Engineer: The target is a two-component system response regulator from Candidatus Taylorbacteria, possibly just one domain of it.

Target sequence: MRYNTNTMNDKALAGIKMVWVEDDKFLANMVGKRMTETGAELVQVVDGAKAFDVVKATQPQVVVLDLLMPNVDGFEILRKIKSNEDTKHIPVIVLSNLGQKSEVDRAKELGAEKFIIKATVGLDQIVPEIVHALKKN

Starting minibinder: MKKTKKEKKEVKKLIKKALKILEKLKKNAKLASGKSVGMQAYIGLETGEPPGWFNFSDLNDEDRKEFKKRAKDFKEFIEKQ

Co-folded model of the target and the binder:
């Protein structure tokens, strides 16, 4: 008898269009491999300066945004998404390496759906947060 | 593989130590960002339980080499602090 090894996260995002903004190409590659397993239609942005334009063109159902990128203010990207009539409805999950209270408060004030500290959670733990954000919209 | 209560506590201590080192780098956001993957790789190799961005069994040989290099570079970086 064959056993189905699919987990709760397998196909959990089937057909979901998502933009993920992350400047580290190695981490972006790992995210890409895992999100393929969930069935997501993933658009990855490694050049943060292009992030808002990609979100606007893609019209994703959810954005995952790393705040700490070289030469790009992740809070500015969040602000642009949440102030534009064509994109403000899109839930944005914010990732940060350091998670200071001021960063958390600022992200919430700018309209972030969720703030996650990358060092304390795994990629499989982020998938349920994406699902939750989609259900609220 | 499930970790014991003692092992889970040791992982949390290592994460806290690594986060303190990265706080010293806040004024250089570019440097701090580049060290985040290295920190996760280092913690994962030292504890056998990465903070979750990397499933080592899913990495091909080339990715495993990069993962180990990032971990080594981060370890050397924190040893110089």

Nothing here comes from an assay; all structures and effects on binding are computed.

Does E23Q improve binding? The binder's Glu23, in helix 1, only grazes target Leu98.

Analyst: No, predicted binding stays about the same. Gln23 rests against Leu98, but removing the charge and adding this contact bring no clear benefit. The starting design remains the running best.

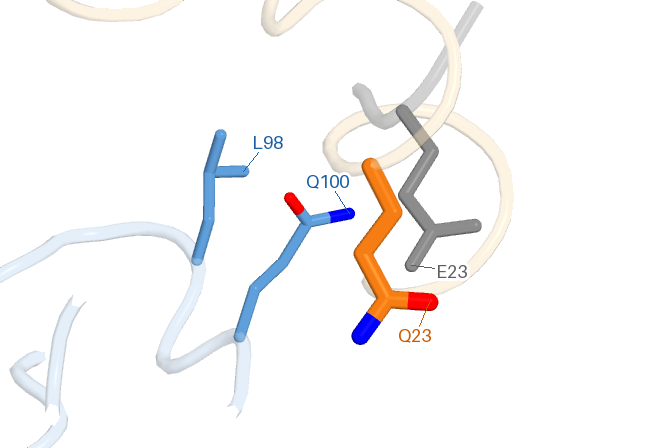
E23Q near target Leu98 and Gln100, with the old side chain gray, the new one orange and target residues blue. Only one of the repeated predictions is pictured each time, with dashes for its possible hydrogen bonds; the description keeps to bonds found in a majority of the models.

Engineer: Binder Gln40, in helix 2, brushes target Lys118. What does Q40M do to affinity?

Analyst: It raises predicted affinity, making this the running best. Met40 packs against target Lys118 and Ala119, and binder Ser33 gains contact with target Leu68. A flexible, nonpolar side chain probably suits alanine and lysine's hydrocarbon stem better than an amide does.

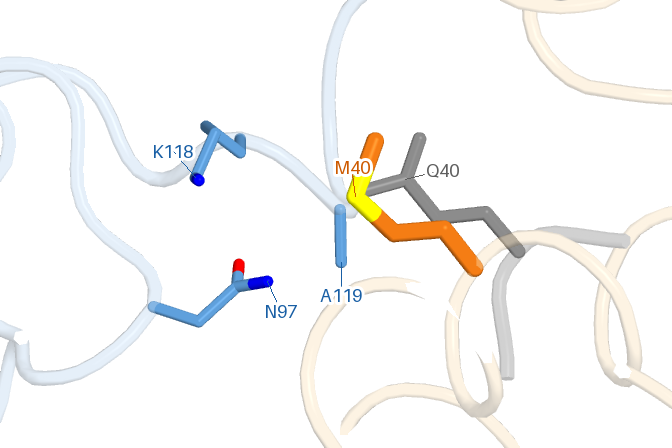
Q40M beside target Asn97, Lys118 and Ala119.

Engineer: Binder Val37 lies against target Asp24 and Leu27. Binder Asp63, in helix 4, touches target Phe26 and Met30 and forms a salt bridge with Lys33. Is V37Y+D63K predicted to bind more strongly?

Analyst: No, it appears far weaker, and no reliable binding arrangement emerges. Tyrosine may be too bulky, and lysine could repel target Lys33, but their effects can't be separated.

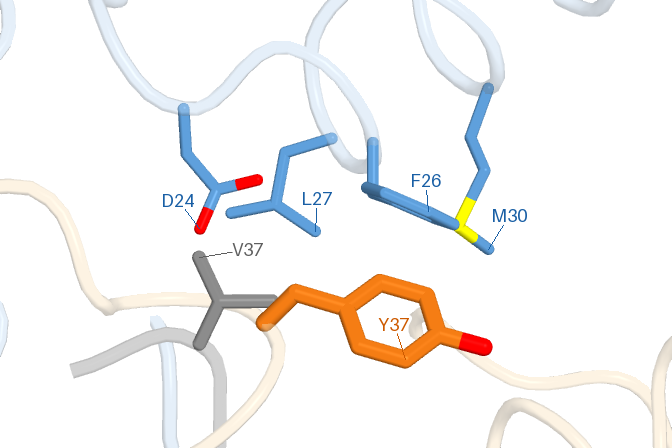
V37Y with target Asp24, Phe26, Leu27 and Met30.

Engineer: True or false: M40Q+S57D costs some binding. Binder Met40 sits against target Lys118 and Ala119, while the binder's loop residue Ser57 has no steady partner.

Analyst: True, the prediction is weaker. Gln40 only skims those residues, and Asp57 finds no partner. Since this undoes the earlier gain, losing methionine is the likely cause.

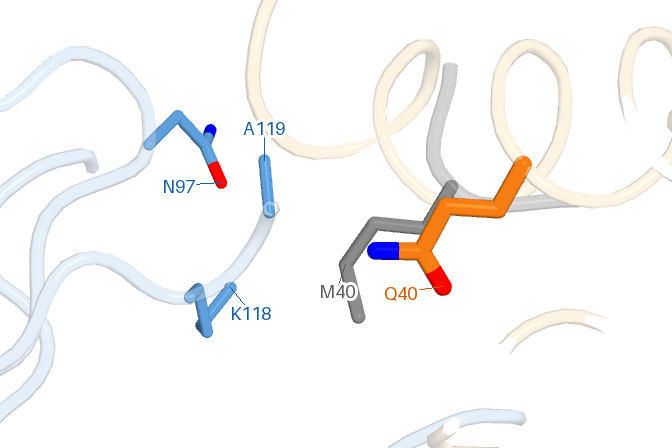
M40Q beside target Asn97, Lys118 and Ala119.

Engineer: Binder Leu22, in helix 1, lightly touches target Asn97. Does L22M help?

Analyst: No, modelled binding is about the same. Met22 makes no lasting contact, which suggests leucine's light touch contributes little. The running best is still Q40M alone.

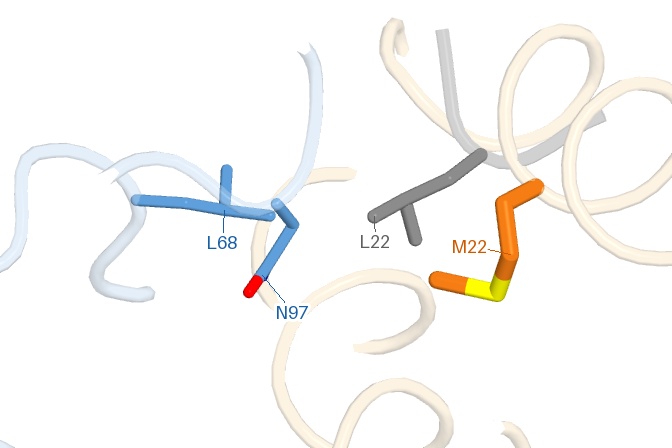
L22M near target Leu68 and Asn97.

Engineer: How does G52F affect affinity? Binder Gly52, in helix 3, grazes target Gly122 and Leu123.

Analyst: It reduces predicted affinity. Phe52 reaches target Ala119 and makes a backbone hydrogen bond with Gly122, so added contacts alone don't explain the result. Accommodating a side chain here may shift the binder unfavorably.

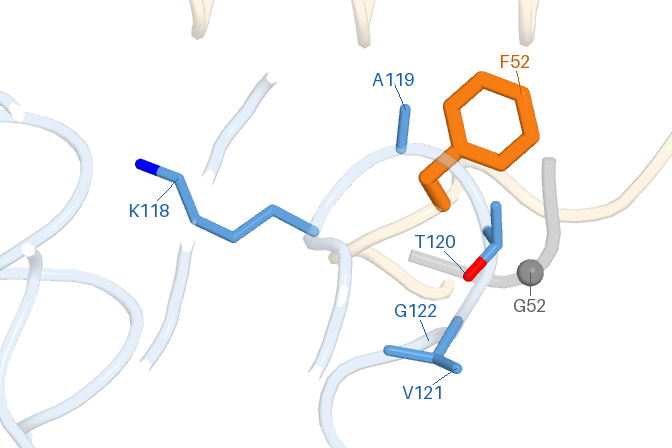
G52F with target Lys118, Ala119, Thr120, Val121 and Gly122, the old binder overlaid on the new pose.

Engineer: Is V37I predicted to bind more strongly? Binder Val37, in helix 2, contacts target Asp24 and Leu27.

Analyst: No, it appears weaker. Ile37 keeps the same partners, so the contacts give no explanation. The space may be too snug for even one extra carbon.

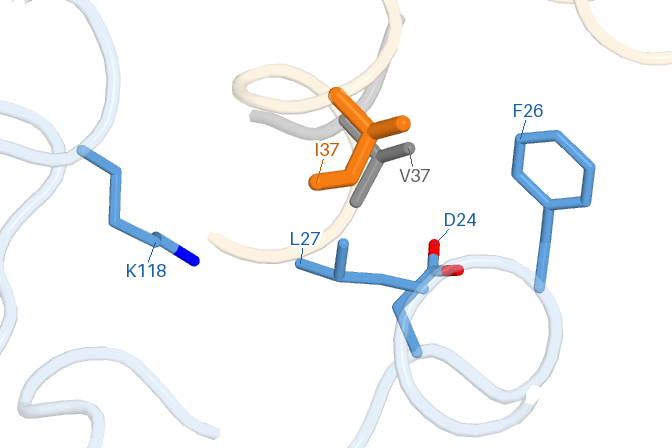
V37I among target Asp24, Phe26, Leu27 and Lys118.

Engineer: Binder Ser33 hydrogen-bonds to target Asp23 and touches Leu68, and binder Gly52 skims target Gly122 and Leu123. True or false: S33T+G52K loses binding.

Analyst: True, by prediction. Thr33 trades those contacts for target Pro70, and Lys52 only brushes the target's Thr120 to Leu123 stretch. Binder Lys30 loses target Pro70, and binder Trp53 loses target Val31. Either mutation could be unsettling the fit.

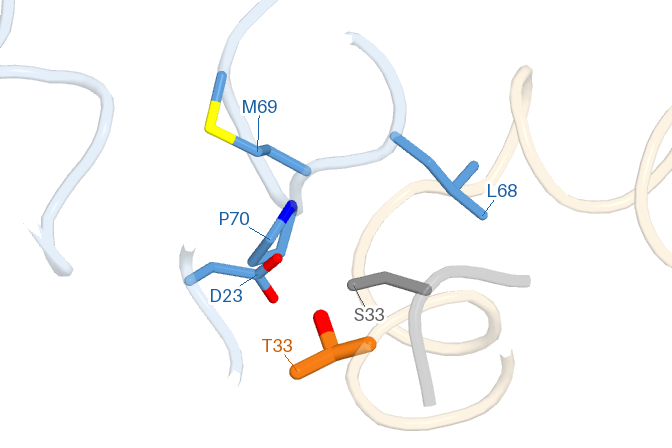
S33T with target Asp23, Leu68, Met69 and Pro70.

Engineer: Does S33F+L59Y+R70Q improve binding? Binder Ser33 meets target Asp23 and Leu68, binder Leu59 rests on target Met30, and binder Arg70 forms a salt bridge with target Asp24.

Analyst: No, predicted binding is far worse, with no trustworthy placement on the target. The design removes a hydrogen-bonding hydroxyl and a favorable charge while adding bulky rings; any of these could contribute.

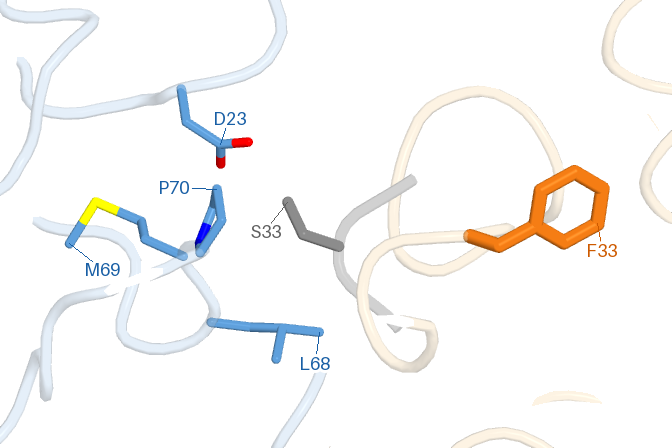
S33F with target Asp23, Leu68, Met69 and Pro70, the variant overlaid on the earlier pose.

Engineer: What does D63N alone do? Binder Asp63 pairs with target Lys33 and lies against Phe26 and Met30.

Analyst: It lowers predicted affinity. Asn63 keeps only Phe26, and binder Met40 loses target Ala119. Asparagine is nearly the same shape but neutral, so the negative charge probably matters, consistent with the earlier design containing D63K.

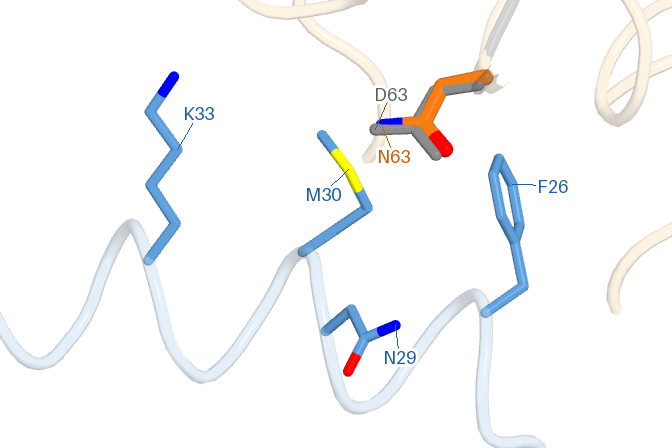
D63N beside target Phe26, Asn29, Met30 and Lys33.

Engineer: In binder helix 3, Pro50 has no steady contact and Pro51 grazes target Val121. Is P50G+P51F predicted to bind more strongly?

Analyst: Yes, it appears stronger and becomes the running best. Gly50 has no partner, and Phe51 only brushes target Tyr3 and Val121. Binder Arg70 gains target Phe26, while binder Ser33 loses target Leu68. These shifts explain little; replacing rigid prolines may let the backbone settle better.

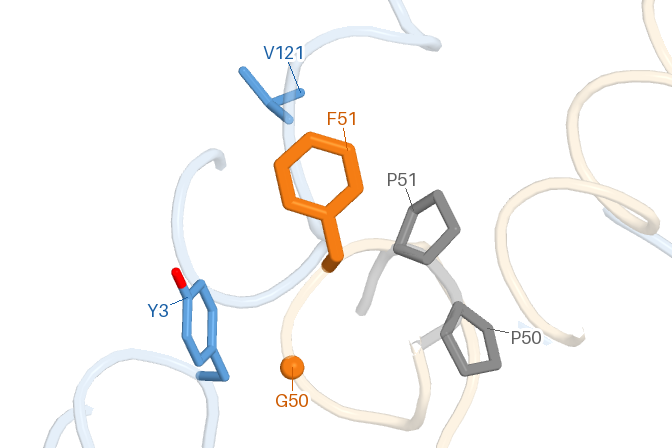
P50G+P51F near target Tyr3 and Val121.

Engineer: True or false: L19A+K30R+S36T+M40W costs binding. Binder Leu19 touches target Asn97 and Ile117, binder Lys30 touches target Pro70, and binder Ser36 hydrogen-bonds to target Asn97. Binder Met40 now contacts target Leu27, Lys118 and Ala119.

Analyst: True, modelled binding falls. Arg30 adds a hydrogen bond to the target's Met69 backbone and Thr36 keeps its bond, but Ala19 loses contact and Trp40 retains only Lys118. Lost nonpolar packing plausibly outweighs the gains, though no mutation is isolated.

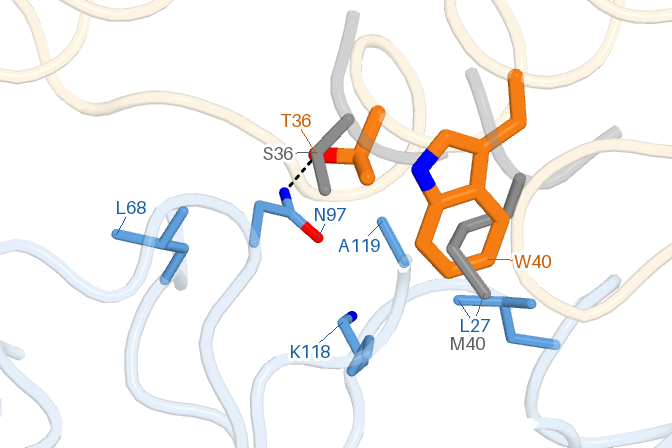
M40W and S36T with target Leu27, Leu68, Asn97, Lys118 and Ala119.

Engineer: Binder Leu22 now rests on target Asn97, and binder Phe67, in helix 4, on target Phe26. Does L22W+F67I help?

Analyst: No, predicted binding is far worse. Trp22 spreads across target Leu68, Asn97 and Leu98, and Ile67 still touches Phe26. However, binder Leu19 loses its contacts and binder Glu23 loses a hydrogen bond to the target's Gly99 backbone. Tryptophan may displace helix 1, and losing aromatic packing at position 67 could also hurt.

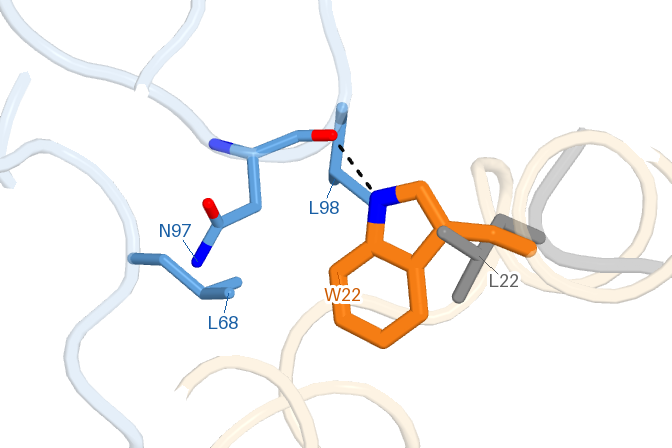
L22W with target Leu68, Asn97 and Leu98, the old binder overlaid on the new pose.

Engineer: The binder's loop residue Asn55 has no steady partner. What does N55D do to affinity?

Analyst: It reduces it in the prediction. Asp55 finds no partner either, and binder Phe54 gains target Leu27, so the contacts leave the loss unexplained.

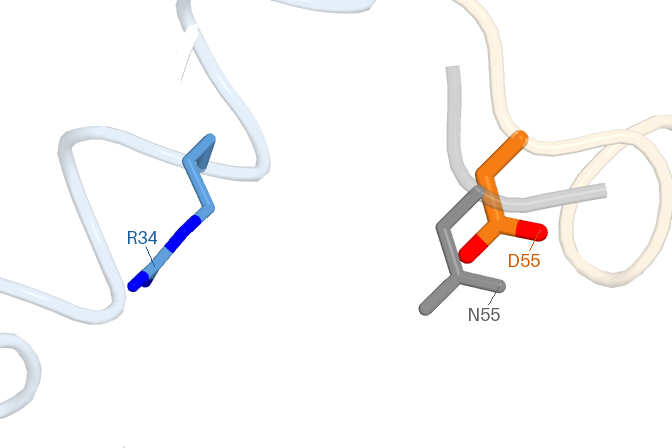
N55D near target Arg34.

Engineer: Is E23S+N55D+F56K+L59M predicted to bind more strongly? Binder Glu23 touches target Leu98 and Gln100 and bonds to the Gly99 backbone, but sits near the similarly charged Glu103. In the binder's loop, Asn55 and Phe56 lack partners, and Leu59 touches target Met30.

Analyst: Yes, it appears stronger, and all four mutations enter the running best. Ser23 hydrogen-bonds to target Glu103, Asp55 forms a salt bridge with target Arg34, Met59 keeps Met30, and Lys56 has no partner. Replacing repulsion with a hydrogen bond may help, although charge removal alone, in E23Q, made little difference. Asp55 fared worse by itself, so its value seems to depend on the accompanying mutations.

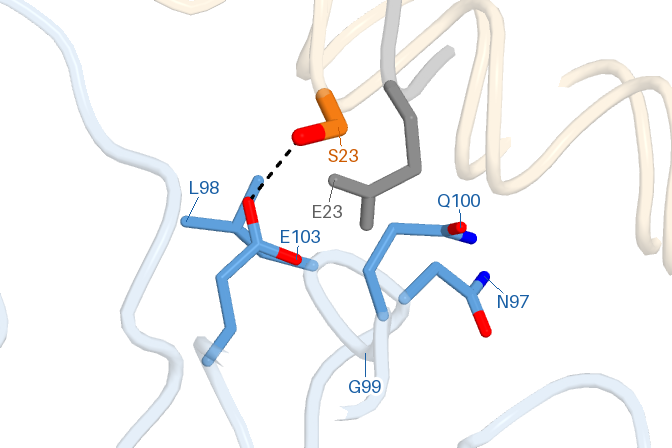
E23S with target Asn97, Leu98, Gly99, Gln100 and Glu103.

Engineer: True or false: A29H+S33Y+M39Q+D58E loses binding. Binder Ala29 grazes target Leu68, Met69 and Pro70, binder Ser33 bonds to target Asp23, and binder Met39 rests on target Asn97 and Ala119. Binder Asp58 has a backbone hydrogen bond to target Lys33 and a salt bridge with Arg34, and lies near Glu37.

Analyst: True, the predicted loss is large. Glu58 drops the salt bridge but stays near Glu37, Gln39 loosens its packing, and His29 only brushes Leu68. Tyr33 keeps the Asp23 bond and reaches Met69 and Pro70, while binder Lys30 loses Pro70. Crowding, weaker packing and the missing salt bridge are all plausible causes.

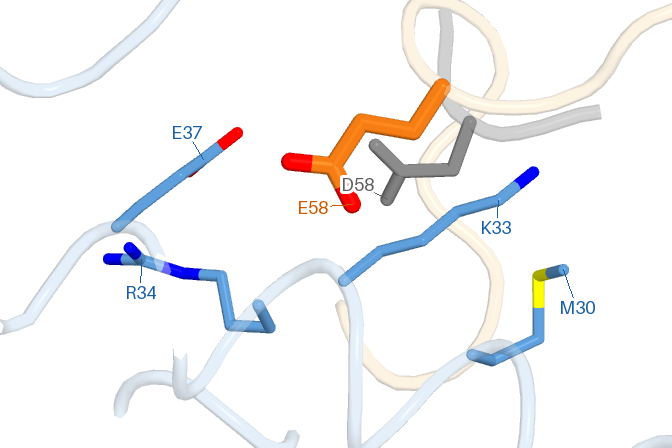
D58E with target Met30, Lys33, Arg34 and Glu37.

Engineer: Does I21L+L22I+S57D improve binding? Binder Ile21 and Ser57 lack steady contacts, and binder Leu22 skims target Asn97 and Leu98.

Analyst: Yes, predicted binding rises, giving a new running best. Ile22 packs against Asn97, while Leu21 and Asp57 remain without partners. Branched isoleucine may sit better there, though the other mutations could act indirectly.

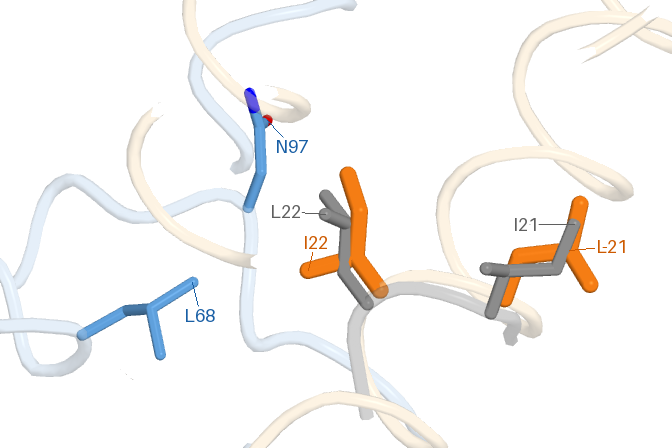
L22I and I21L near target Leu68 and Asn97.

Engineer: What does S23T+M39L+D55A+F67N do? Binder Ser23 touches target Gln100 and bonds to Glu103, and binder Met39 contacts target Asn97 and Ala119. Binder Asp55 pairs with target Arg34, and binder Phe67 lies against target Phe26.

Analyst: It sharply reduces predicted affinity, leaving no dependable binding arrangement. Alanine cannot form the salt bridge and asparagine cannot supply aromatic packing, but the blame can't be pinned on one mutation.

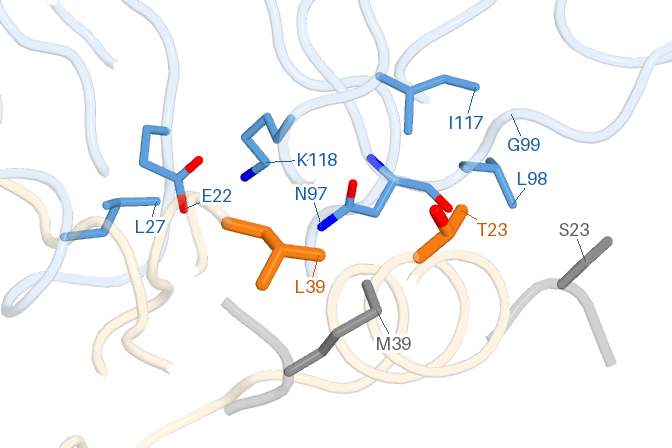
S23T and M39L with target Glu22, Leu27, Asn97, Leu98, Gly99, Ile117 and Lys118, the variant overlaid on the earlier pose.

Engineer: Which design is best overall?

Analyst: The one carrying I21L+L22I+E23S+Q40M+P50G+P51F+N55D+F56K+S57D+L59M. It is predicted to bind far better than the start, with a confidently modelled interface.

Its sequence: MKKTKKEKKEVKKLIKKALKLISKLKKNAKLASGKSVGMMAYIGLETGEGFGWFDKDDMNDEDRKEFKKRAKDFKEFIEKQ

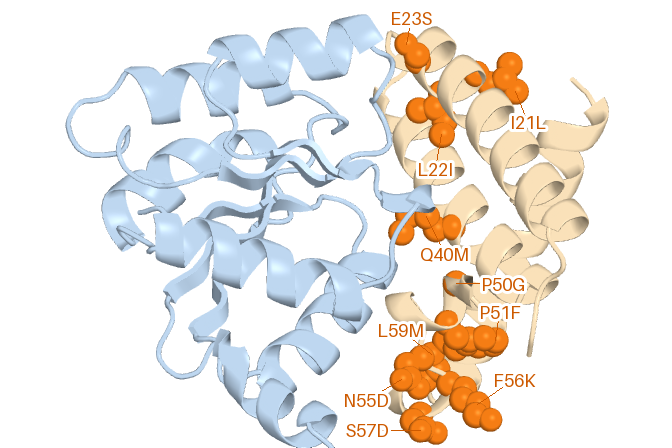
The final complex, with the target pale blue, the binder pale orange and side chains that differ from the start as orange spheres.

Engineer: What does this target want from a binder?

Analyst: The predictions favor a closely fitted nonpolar center. Binder Trp53, never varied, sits among target Leu27, Val31, Leu95 and Leu123 and bonds to the Lys118 and Val121 backbones. Binder Phe54, Met59 and Phe67 cover the target's Phe26 and Met30 patch. Flexible methionine at binder position 40 suits target Lys118 and Ala119, while binder Leu19, Ile22 and Met39 pack around target Asn97.

Around that center, they favor small hydrogen-bonding residues and complementary charges. Binder Ser23, Ser33 and Ser36 bond to target Glu103, Asp23 and Asn97, respectively. Binder Asp63 pairs with target Lys33, binder Asp55 and Asp58 with target Arg34, and binder Arg70 with target Asp24.

They argue against enlarging binder Val37 or Gly52 and against neutralizing binder Asp63. With less certainty, since these mutations came in groups, they also disfavor larger residues at binder position 33, tryptophan at 22 or 40, and giving up the ring at 67.